Engineer: The target is a MoaD family protein from Thermotogaceae: MKIRFGNMVDNLVGIKEIEVCGRSLDEIFKNLSSSLKKNVNLLIDEKRESVYLVVENDGKFLKNWVIALHNGVNLLDIDRDALQDGELVIFVPVSGG

The starting design is an 80-residue minibinder: QSYYYRDDLPDEGVRILERNNLEKYADEDITQATFLRAGGNHYLVFQYPDDSIRVLTFNEDTKKAFLEDLDTGKTIELEQ

Co-folded model of the target and the binder:
Amino acid sequence: MKIRFGNMVDNLVGIKEIEVCGRSLDEIFKNLSSSLKKNVNLLIDEKRESVYLVVENDGKFLKNWVIALHNGVNLLDIDRDALQDGELVIFVPVSGG
Amino acid sequence: QSYYYRDDLPDEGVRILERNNLEKYADEDITQATFLRAGGNHYLVFQYPDDSIRVLTFNEDTKKAFLEDLDTGKTIELEQ
Repeated sequence: MKIRFGNMVDNLVGIKEIEVCGRSLDEIFKNLSSSLKKNVNLLIDEKRESVYLVVENDGKFLKNWVIALHNGVNLLDIDRDALQDGELVIFVPVSGG
Repeated sequence: QSYYYRDDLPDEGVRILERNNLEKYADEDITQATFLRAGGNHYLVFQYPDDSIRVLTFNEDTKKAFLEDLDTGKTIELEQ
């Protein structure tokens, strides 16, 4: 899985893009965290239909509301139990007001 | 009656662009476009052949629109 982080998120994570192995989101983010030597996870709130990027920094967890696309499809709209290889794009959306 | 229509864009995205005079910001070079709603905004995520990504944001309350270059973070308010 190729993971691409939008502007500002790349500063928080420490990298703009990286390729990691995994057959599930949990495995992918576990391997990502190992590669970065920093805890990075997605938190999916099904009830609120929201995705958060959770990044550990100096013993604190920073939670950021994000949009995550898998192969150009909203991560909330795919079958995450049958995750295909490809590209994840993760970014903090502009609030518009 | 003539309608703005793009087979390469999601139908809901096309409606948002047409209703708000934003059609000129949906370039013909788009290779993939994703429509979604979140946090009181409509988003069109445009992917291009050079691997660039731009995000058009439309806010239903303010009726304002923005275009962000995802790699640089440069954001402009769009003219409608």

How does it sit?

Analyst: The structures, and the effect of each mutation, come from computer predictions rather than measurements. The binder lays its strands across the target's sheet, with Leu36, Val45, Ile53, Val55 and Leu70 covering the target's hydrophobic Ile67, Leu69, Val89 and Phe91. Binder Tyr43 and Phe66 meet the target's tail around Val94, while Asp51 and Asp71 pair with target Arg4. This design is our first reference.

Engineer: Do Val45→Met and Phe66→His hurt the binder's predicted binding?

Analyst: Yes, badly. Val45 sits against target Leu69 and Phe91, and Phe66 against target Val94 and Gly96, but the variant has no reliable placement. A longer side chain may crowd the first site, or a polar ring may suit the second poorly.

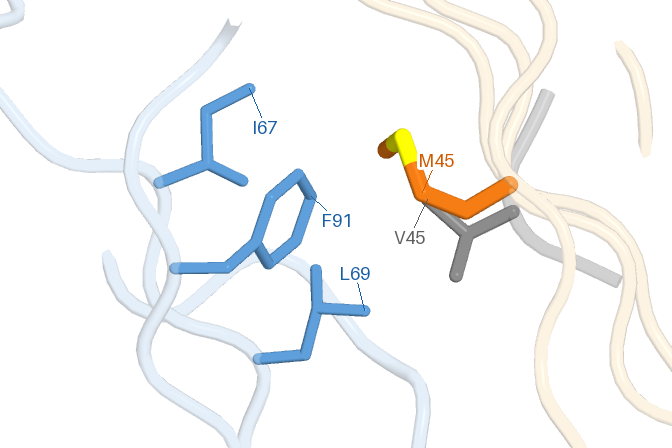
Val45→Met near target Ile67, Leu69 and Phe91, with the old side chain gray, the new one orange and target residues blue. These views use one predicted model apiece and draw its polar contacts as dashes; the description keeps to bonds found in a majority of the models.

Engineer: Is Thr34→Ser with Val45→Glu an improvement?

Analyst: No, a large predicted regression, with no dependable pose. In the reference, Thr34 touches target Leu69 and hydrogen-bonds to the target's Gly72 backbone. Serine lacks its methyl group, and glutamate would bring charge into Val45's hydrophobic site. Either could contribute.

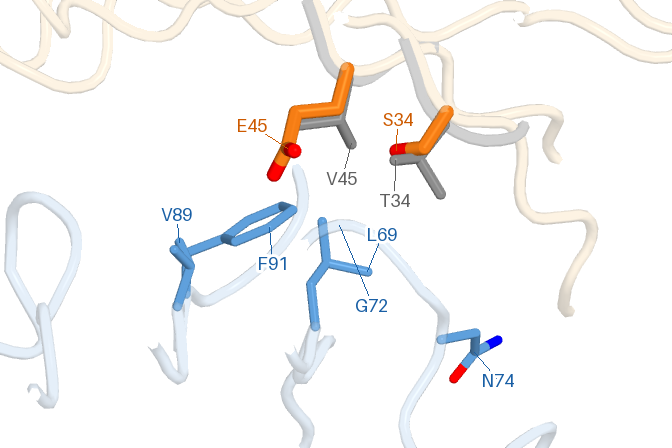
Val45→Glu and Thr34→Ser overlaid on the reference pose, near target Leu69, Gly72 and Phe91.

Engineer: What's the effect of Asn59→Gln, Asp71→Asn and Gly73→Tyr?

Analyst: Negative, and strongly so in the prediction. Tyr73 adds packing and a hydrogen bond to target Asp10, and Gln59 stays against target Gly96. However, binder position 71 trades its salt bridge with target Arg4 for a hydrogen bond, and Asp51 loses its bridges to target Lys2 and Arg4. The lost charge pairing may outweigh the gains.

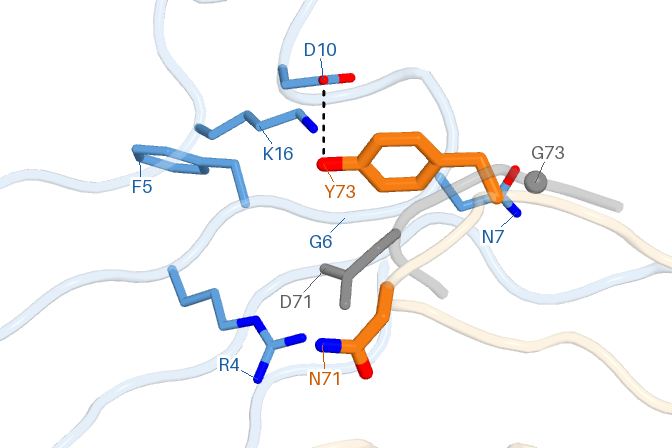
Gly73→Tyr and Asp71→Asn near target Arg4, Asn7, Asp10 and Lys16.

Engineer: True or false: with Ala38→Val, Leu70→Arg and Asp71→Leu, predicted binding falls short of the reference.

Analyst: True, far short. Ala38 touches target Trp65, Leu70 lies against target Gly6 and Phe91, and Asp71 pairs with target Arg4. The variant cannot be placed with confidence, perhaps because it puts charge on a nonpolar patch while removing a salt-bridge partner.

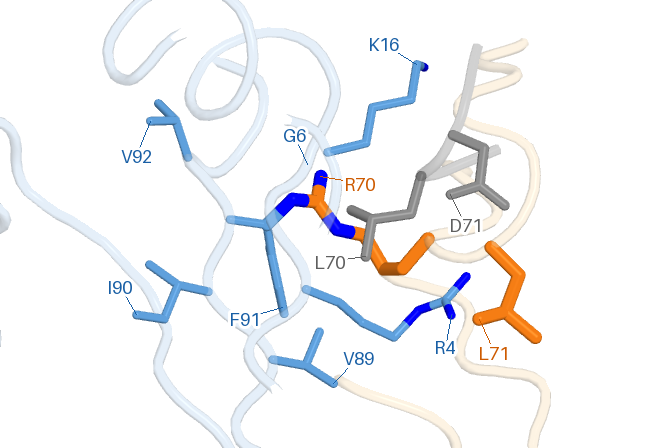
Leu70→Arg and Asp71→Leu near target Arg4, Gly6, Lys16 and Phe91.

Engineer: If we swap in Ile53→Thr and Glu68→Val, does the binder hold on any differently?

Analyst: Yes, it is predicted to lose much of its hold. Ile53 rests against target Arg4 and Val89, and Glu68 against target Val94. Smaller, polar threonine might cover its site poorly, but without a trustworthy pose or separate variants, neither mutation can be singled out.

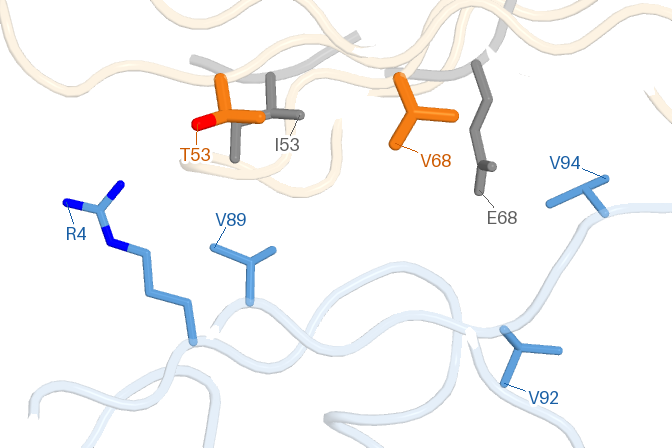
Ile53→Thr and Glu68→Val near target Arg4, Val89, Val92 and Val94.

Engineer: Would Val45→Tyr alone help or hurt?

Analyst: Hurt, severely, according to the prediction, and no clear pose emerges. The space against target Leu69 and Phe91 probably fits compact valine but not a bulky ring. Methionine and glutamate are also longer than valine, which fits that reading, though both come with other mutations.

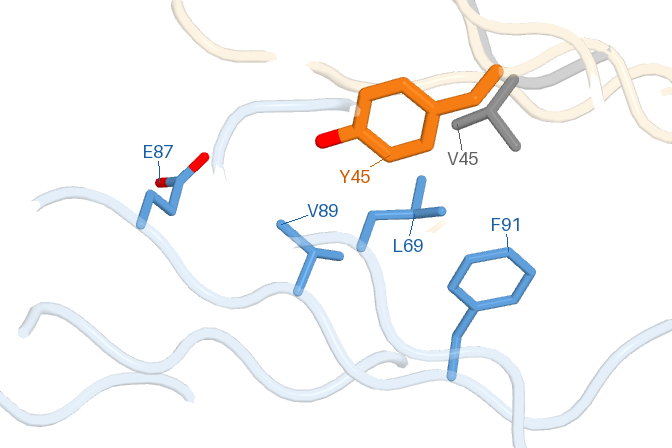
Val45→Tyr near target Leu69, Val89 and Phe91.

Engineer: Do Asp51→Glu, Asp71→Leu and Thr75→Asn hurt?

Analyst: Yes, modelled binding drops sharply. Glu51 keeps the salt bridge to target Lys2, but neither it nor Leu71 forms one with target Arg4. Asn75 only grazes target Val94, which also loses its packing with binder Phe66. Both the charge pairing and the grip on the tail appear to suffer.

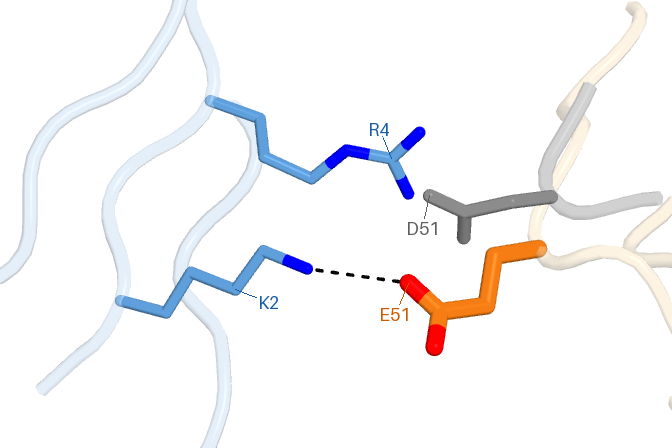
Asp51→Glu near target Lys2 and Arg4.

Engineer: Does the variant with Gln32→Arg, Ser52→Phe and Phe66→Pro represent an improvement?

Analyst: No, a predicted regression. Arg32 keeps the hydrogen bond to the target's Asn71 backbone and adds packing, while Phe52, like serine, hardly reaches target Arg4. Pro66 gives up contact with target Val94 and Gly96. That loss is a plausible cause, especially as proline tends to disrupt strands.

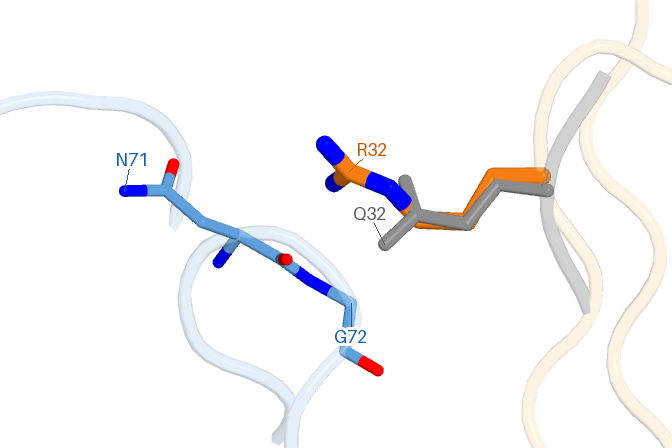
Gln32→Arg near target Asn71 and Gly72.

Engineer: What's the effect of Leu36→Met with Ala38→Val?

Analyst: Negative for predicted binding, so the starting design is still the reference. The two positions keep their contacts with target Ile67 and Trp65, but binder Asp51 loses its salt bridges. The altered side chains may shift how the sheets meet.

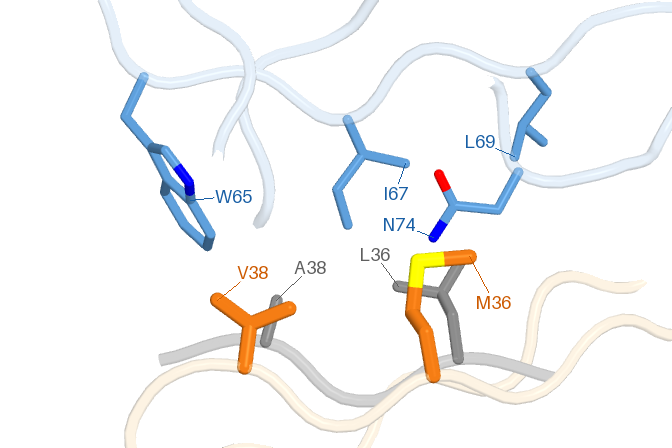
Leu36→Met and Ala38→Val near target Trp65 and Ile67.

Engineer: True or false: with Glu68→Gln, the binder is no longer expected to bind as well.

Analyst: False; it is predicted to bind better. Gln68 stays against target Val94 and adds a hydrogen bond to the target's Val92 backbone, plausibly because an amide can donate one where a carboxylate cannot. Binder Asn41 also bonds to the target's Gly96 backbone, although Asp51 loses its bridge to target Lys2. This becomes the reference.

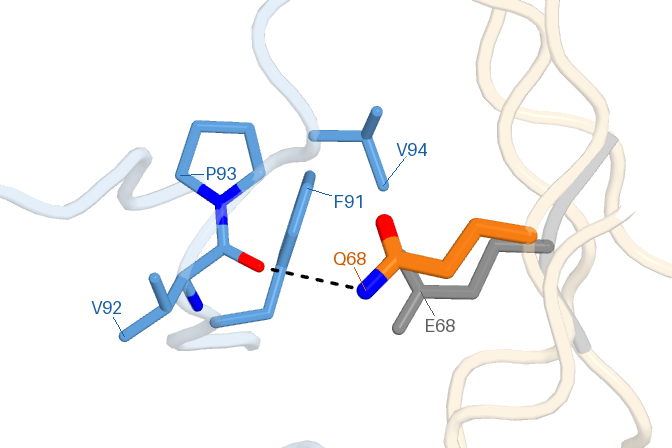
Glu68→Gln near target Val92, Pro93 and Val94.

Engineer: With Leu9→Ile, Gly39→Arg and Glu79→Pro swapped in, does it hold on differently?

Analyst: Yes, its modelled hold is better, and all three carry forward. Gly39 scarcely reaches target Trp65, whereas Arg39 lies against it and hydrogen-bonds to target Ser50 and Tyr52. Binder Asn41 gains a bond to target Ser95. Positions 9 and 79 make no lasting target contact before or after, so arginine is the likeliest contributor, though this round doesn't isolate it.

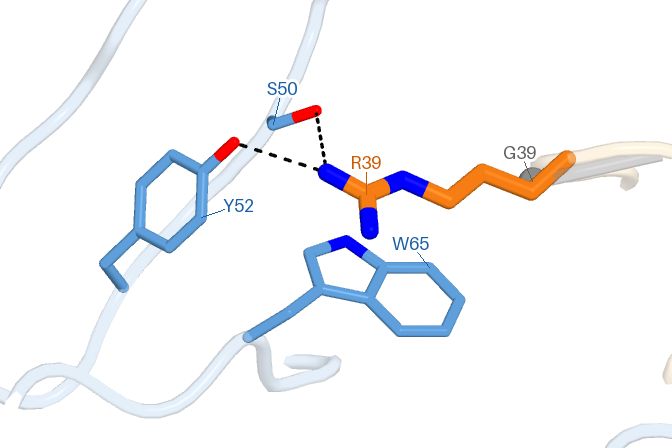
Gly39→Arg near target Ser50, Tyr52 and Trp65.

Engineer: Would Gln47→Arg with Lys63→Arg help or hurt the interaction?

Analyst: Help, the prediction says, and both join the reference. Gln47 only brushes target Glu87, while Arg47 forms a salt bridge with it, despite the nearby positive charge of target Arg4. Binder Leu70 also gains packing against target Gly6 and Val89. Position 63 stays off the interface, so the bridge is a reasonable but unproven explanation.

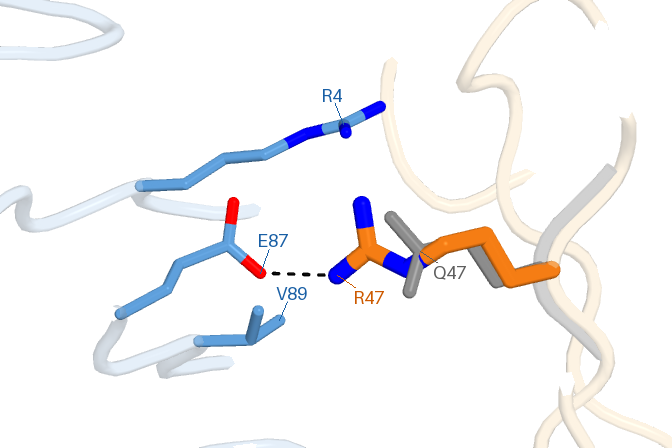
Gln47→Arg near target Arg4, Glu87 and Val89.

Engineer: Do Tyr43→Lys, Asn59→Gln and Asp71→Tyr hurt predicted binding?

Analyst: Yes, greatly. Lys43 preserves tyrosine's contacts, and Gln59 adds a hydrogen bond to the target's Gly96 backbone. Tyr71, however, leans on target Lys16 and forms no salt bridge with target Arg4, and binder Arg39 loses its bond to target Ser50. Every variant replacing Asp71 fares much worse, suggesting its charge matters, though it never changes alone.

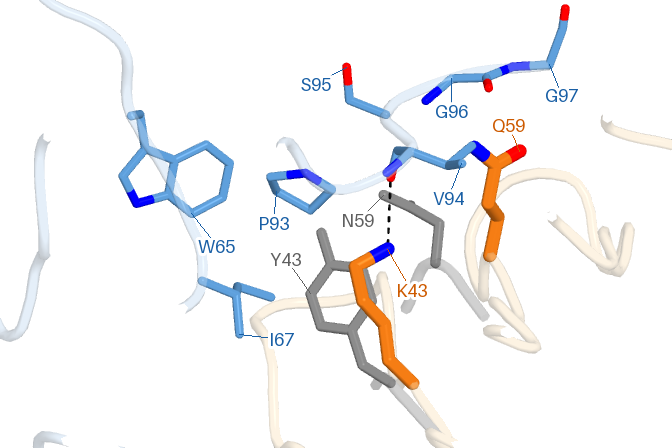
Tyr43→Lys and Asn59→Gln near target Ile67, Pro93, Val94 and Gly96.

Engineer: Is Val55→Ser an improvement?

Analyst: No; computed binding is about the same, and the reference keeps valine. Serine still touches target Phe91, although binder Leu70 loses some packing. A small polar side chain seems tolerable here.

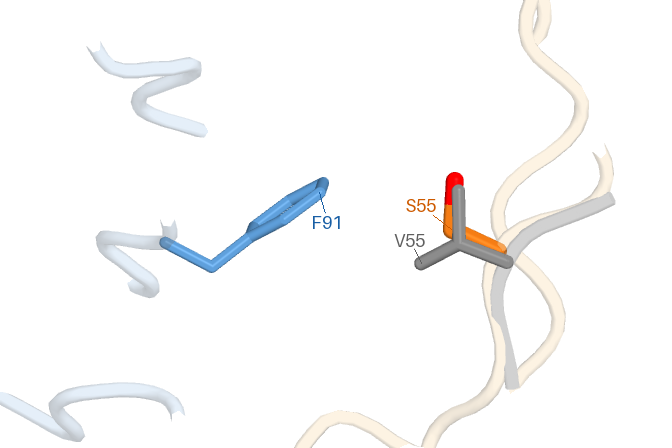
Val55→Ser beside target Phe91.

Engineer: What do Gln32→Thr and Arg39→Trp do to predicted binding?

Analyst: Harm, and a great deal of it, leaving no credible pose. Gln32 has only a glancing contact in the reference, whereas Arg39 bonds to target Ser50 and Tyr52. Rigid, bulky tryptophan probably cannot reproduce those bonds, though threonine may share the blame.

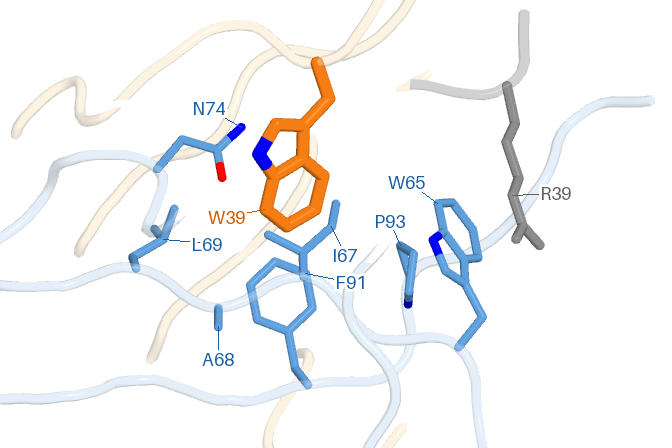
Arg39→Trp overlaid on the reference pose, with target Trp65, Ile67 and Leu69.

Engineer: True or false: with Gln68→Glu, predicted binding no longer matches the reference.

Analyst: False; it is expected to bind about as well, and the reference keeps glutamine. Glutamate still touches target Val94, but the bond to target Val92 disappears, as do binder Asn41's bonds to the tail. The contacts don't explain why this costs so little given the earlier gain; perhaps the mutations added since compensate.

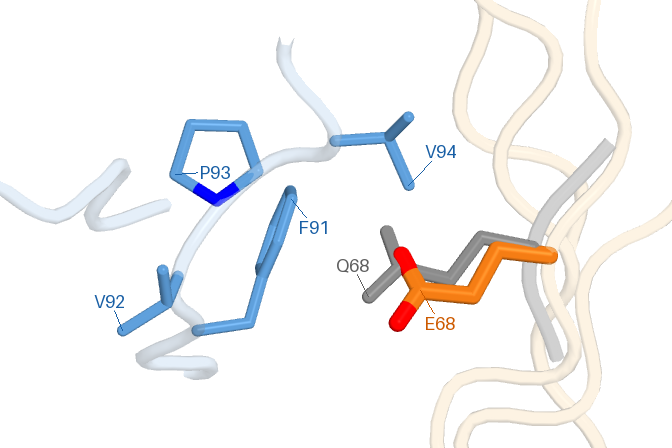
Gln68→Glu near target Val92, Pro93 and Val94.

Engineer: Which design is best overall?

Analyst: The one carrying Leu9→Ile, Gly39→Arg, Gln47→Arg, Lys63→Arg, Glu68→Gln and Glu79→Pro. It has a confidently modelled interface and is predicted to bind far better than the start: QSYYYRDDIPDEGVRILERNNLEKYADEDITQATFLRARGNHYLVFRYPDDSIRVLTFNEDTRKAFLQDLDTGKTIELPQ

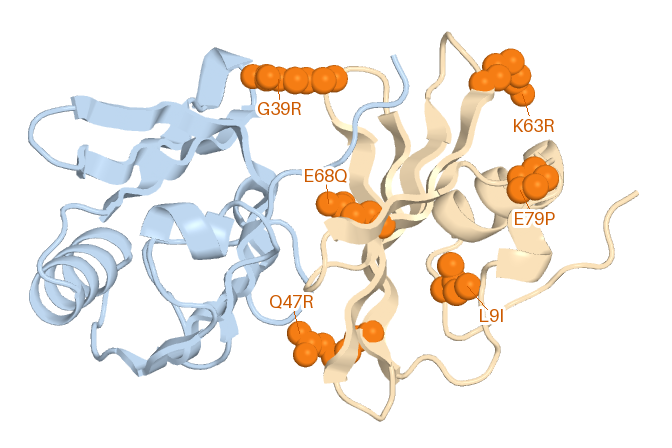
The final complex, with the target pale blue, the binder pale orange and side chains that differ from the start as orange spheres.

Engineer: What does this target want from a binder?

Analyst: The predictions favor a closely fitted hydrophobic center, with binder Leu36, Val45, Ile53 and Leu70 covering target Ile67, Leu69, Val89 and Phe91. The evidence is clearest for compact valine at 45, while 55 accepts serine. Along the target's tail, they favor aromatic Tyr43 and Phe66, with hydrogen bonds from Asn41 and Gln68, although glutamate at 68 serves about as well in the final design.

Around that center, they favor matched polar partners: Asp51 and Asp71 for target Arg4, Arg47 for target Glu87, and Arg39 for target Ser50, Tyr52 and Trp65. They argue against a bulky ring at 45 and, less certainly because those mutations come in groups, against charge at 45 or 70, proline at 66, tryptophan at 39, and giving up the salt bridges to target Arg4.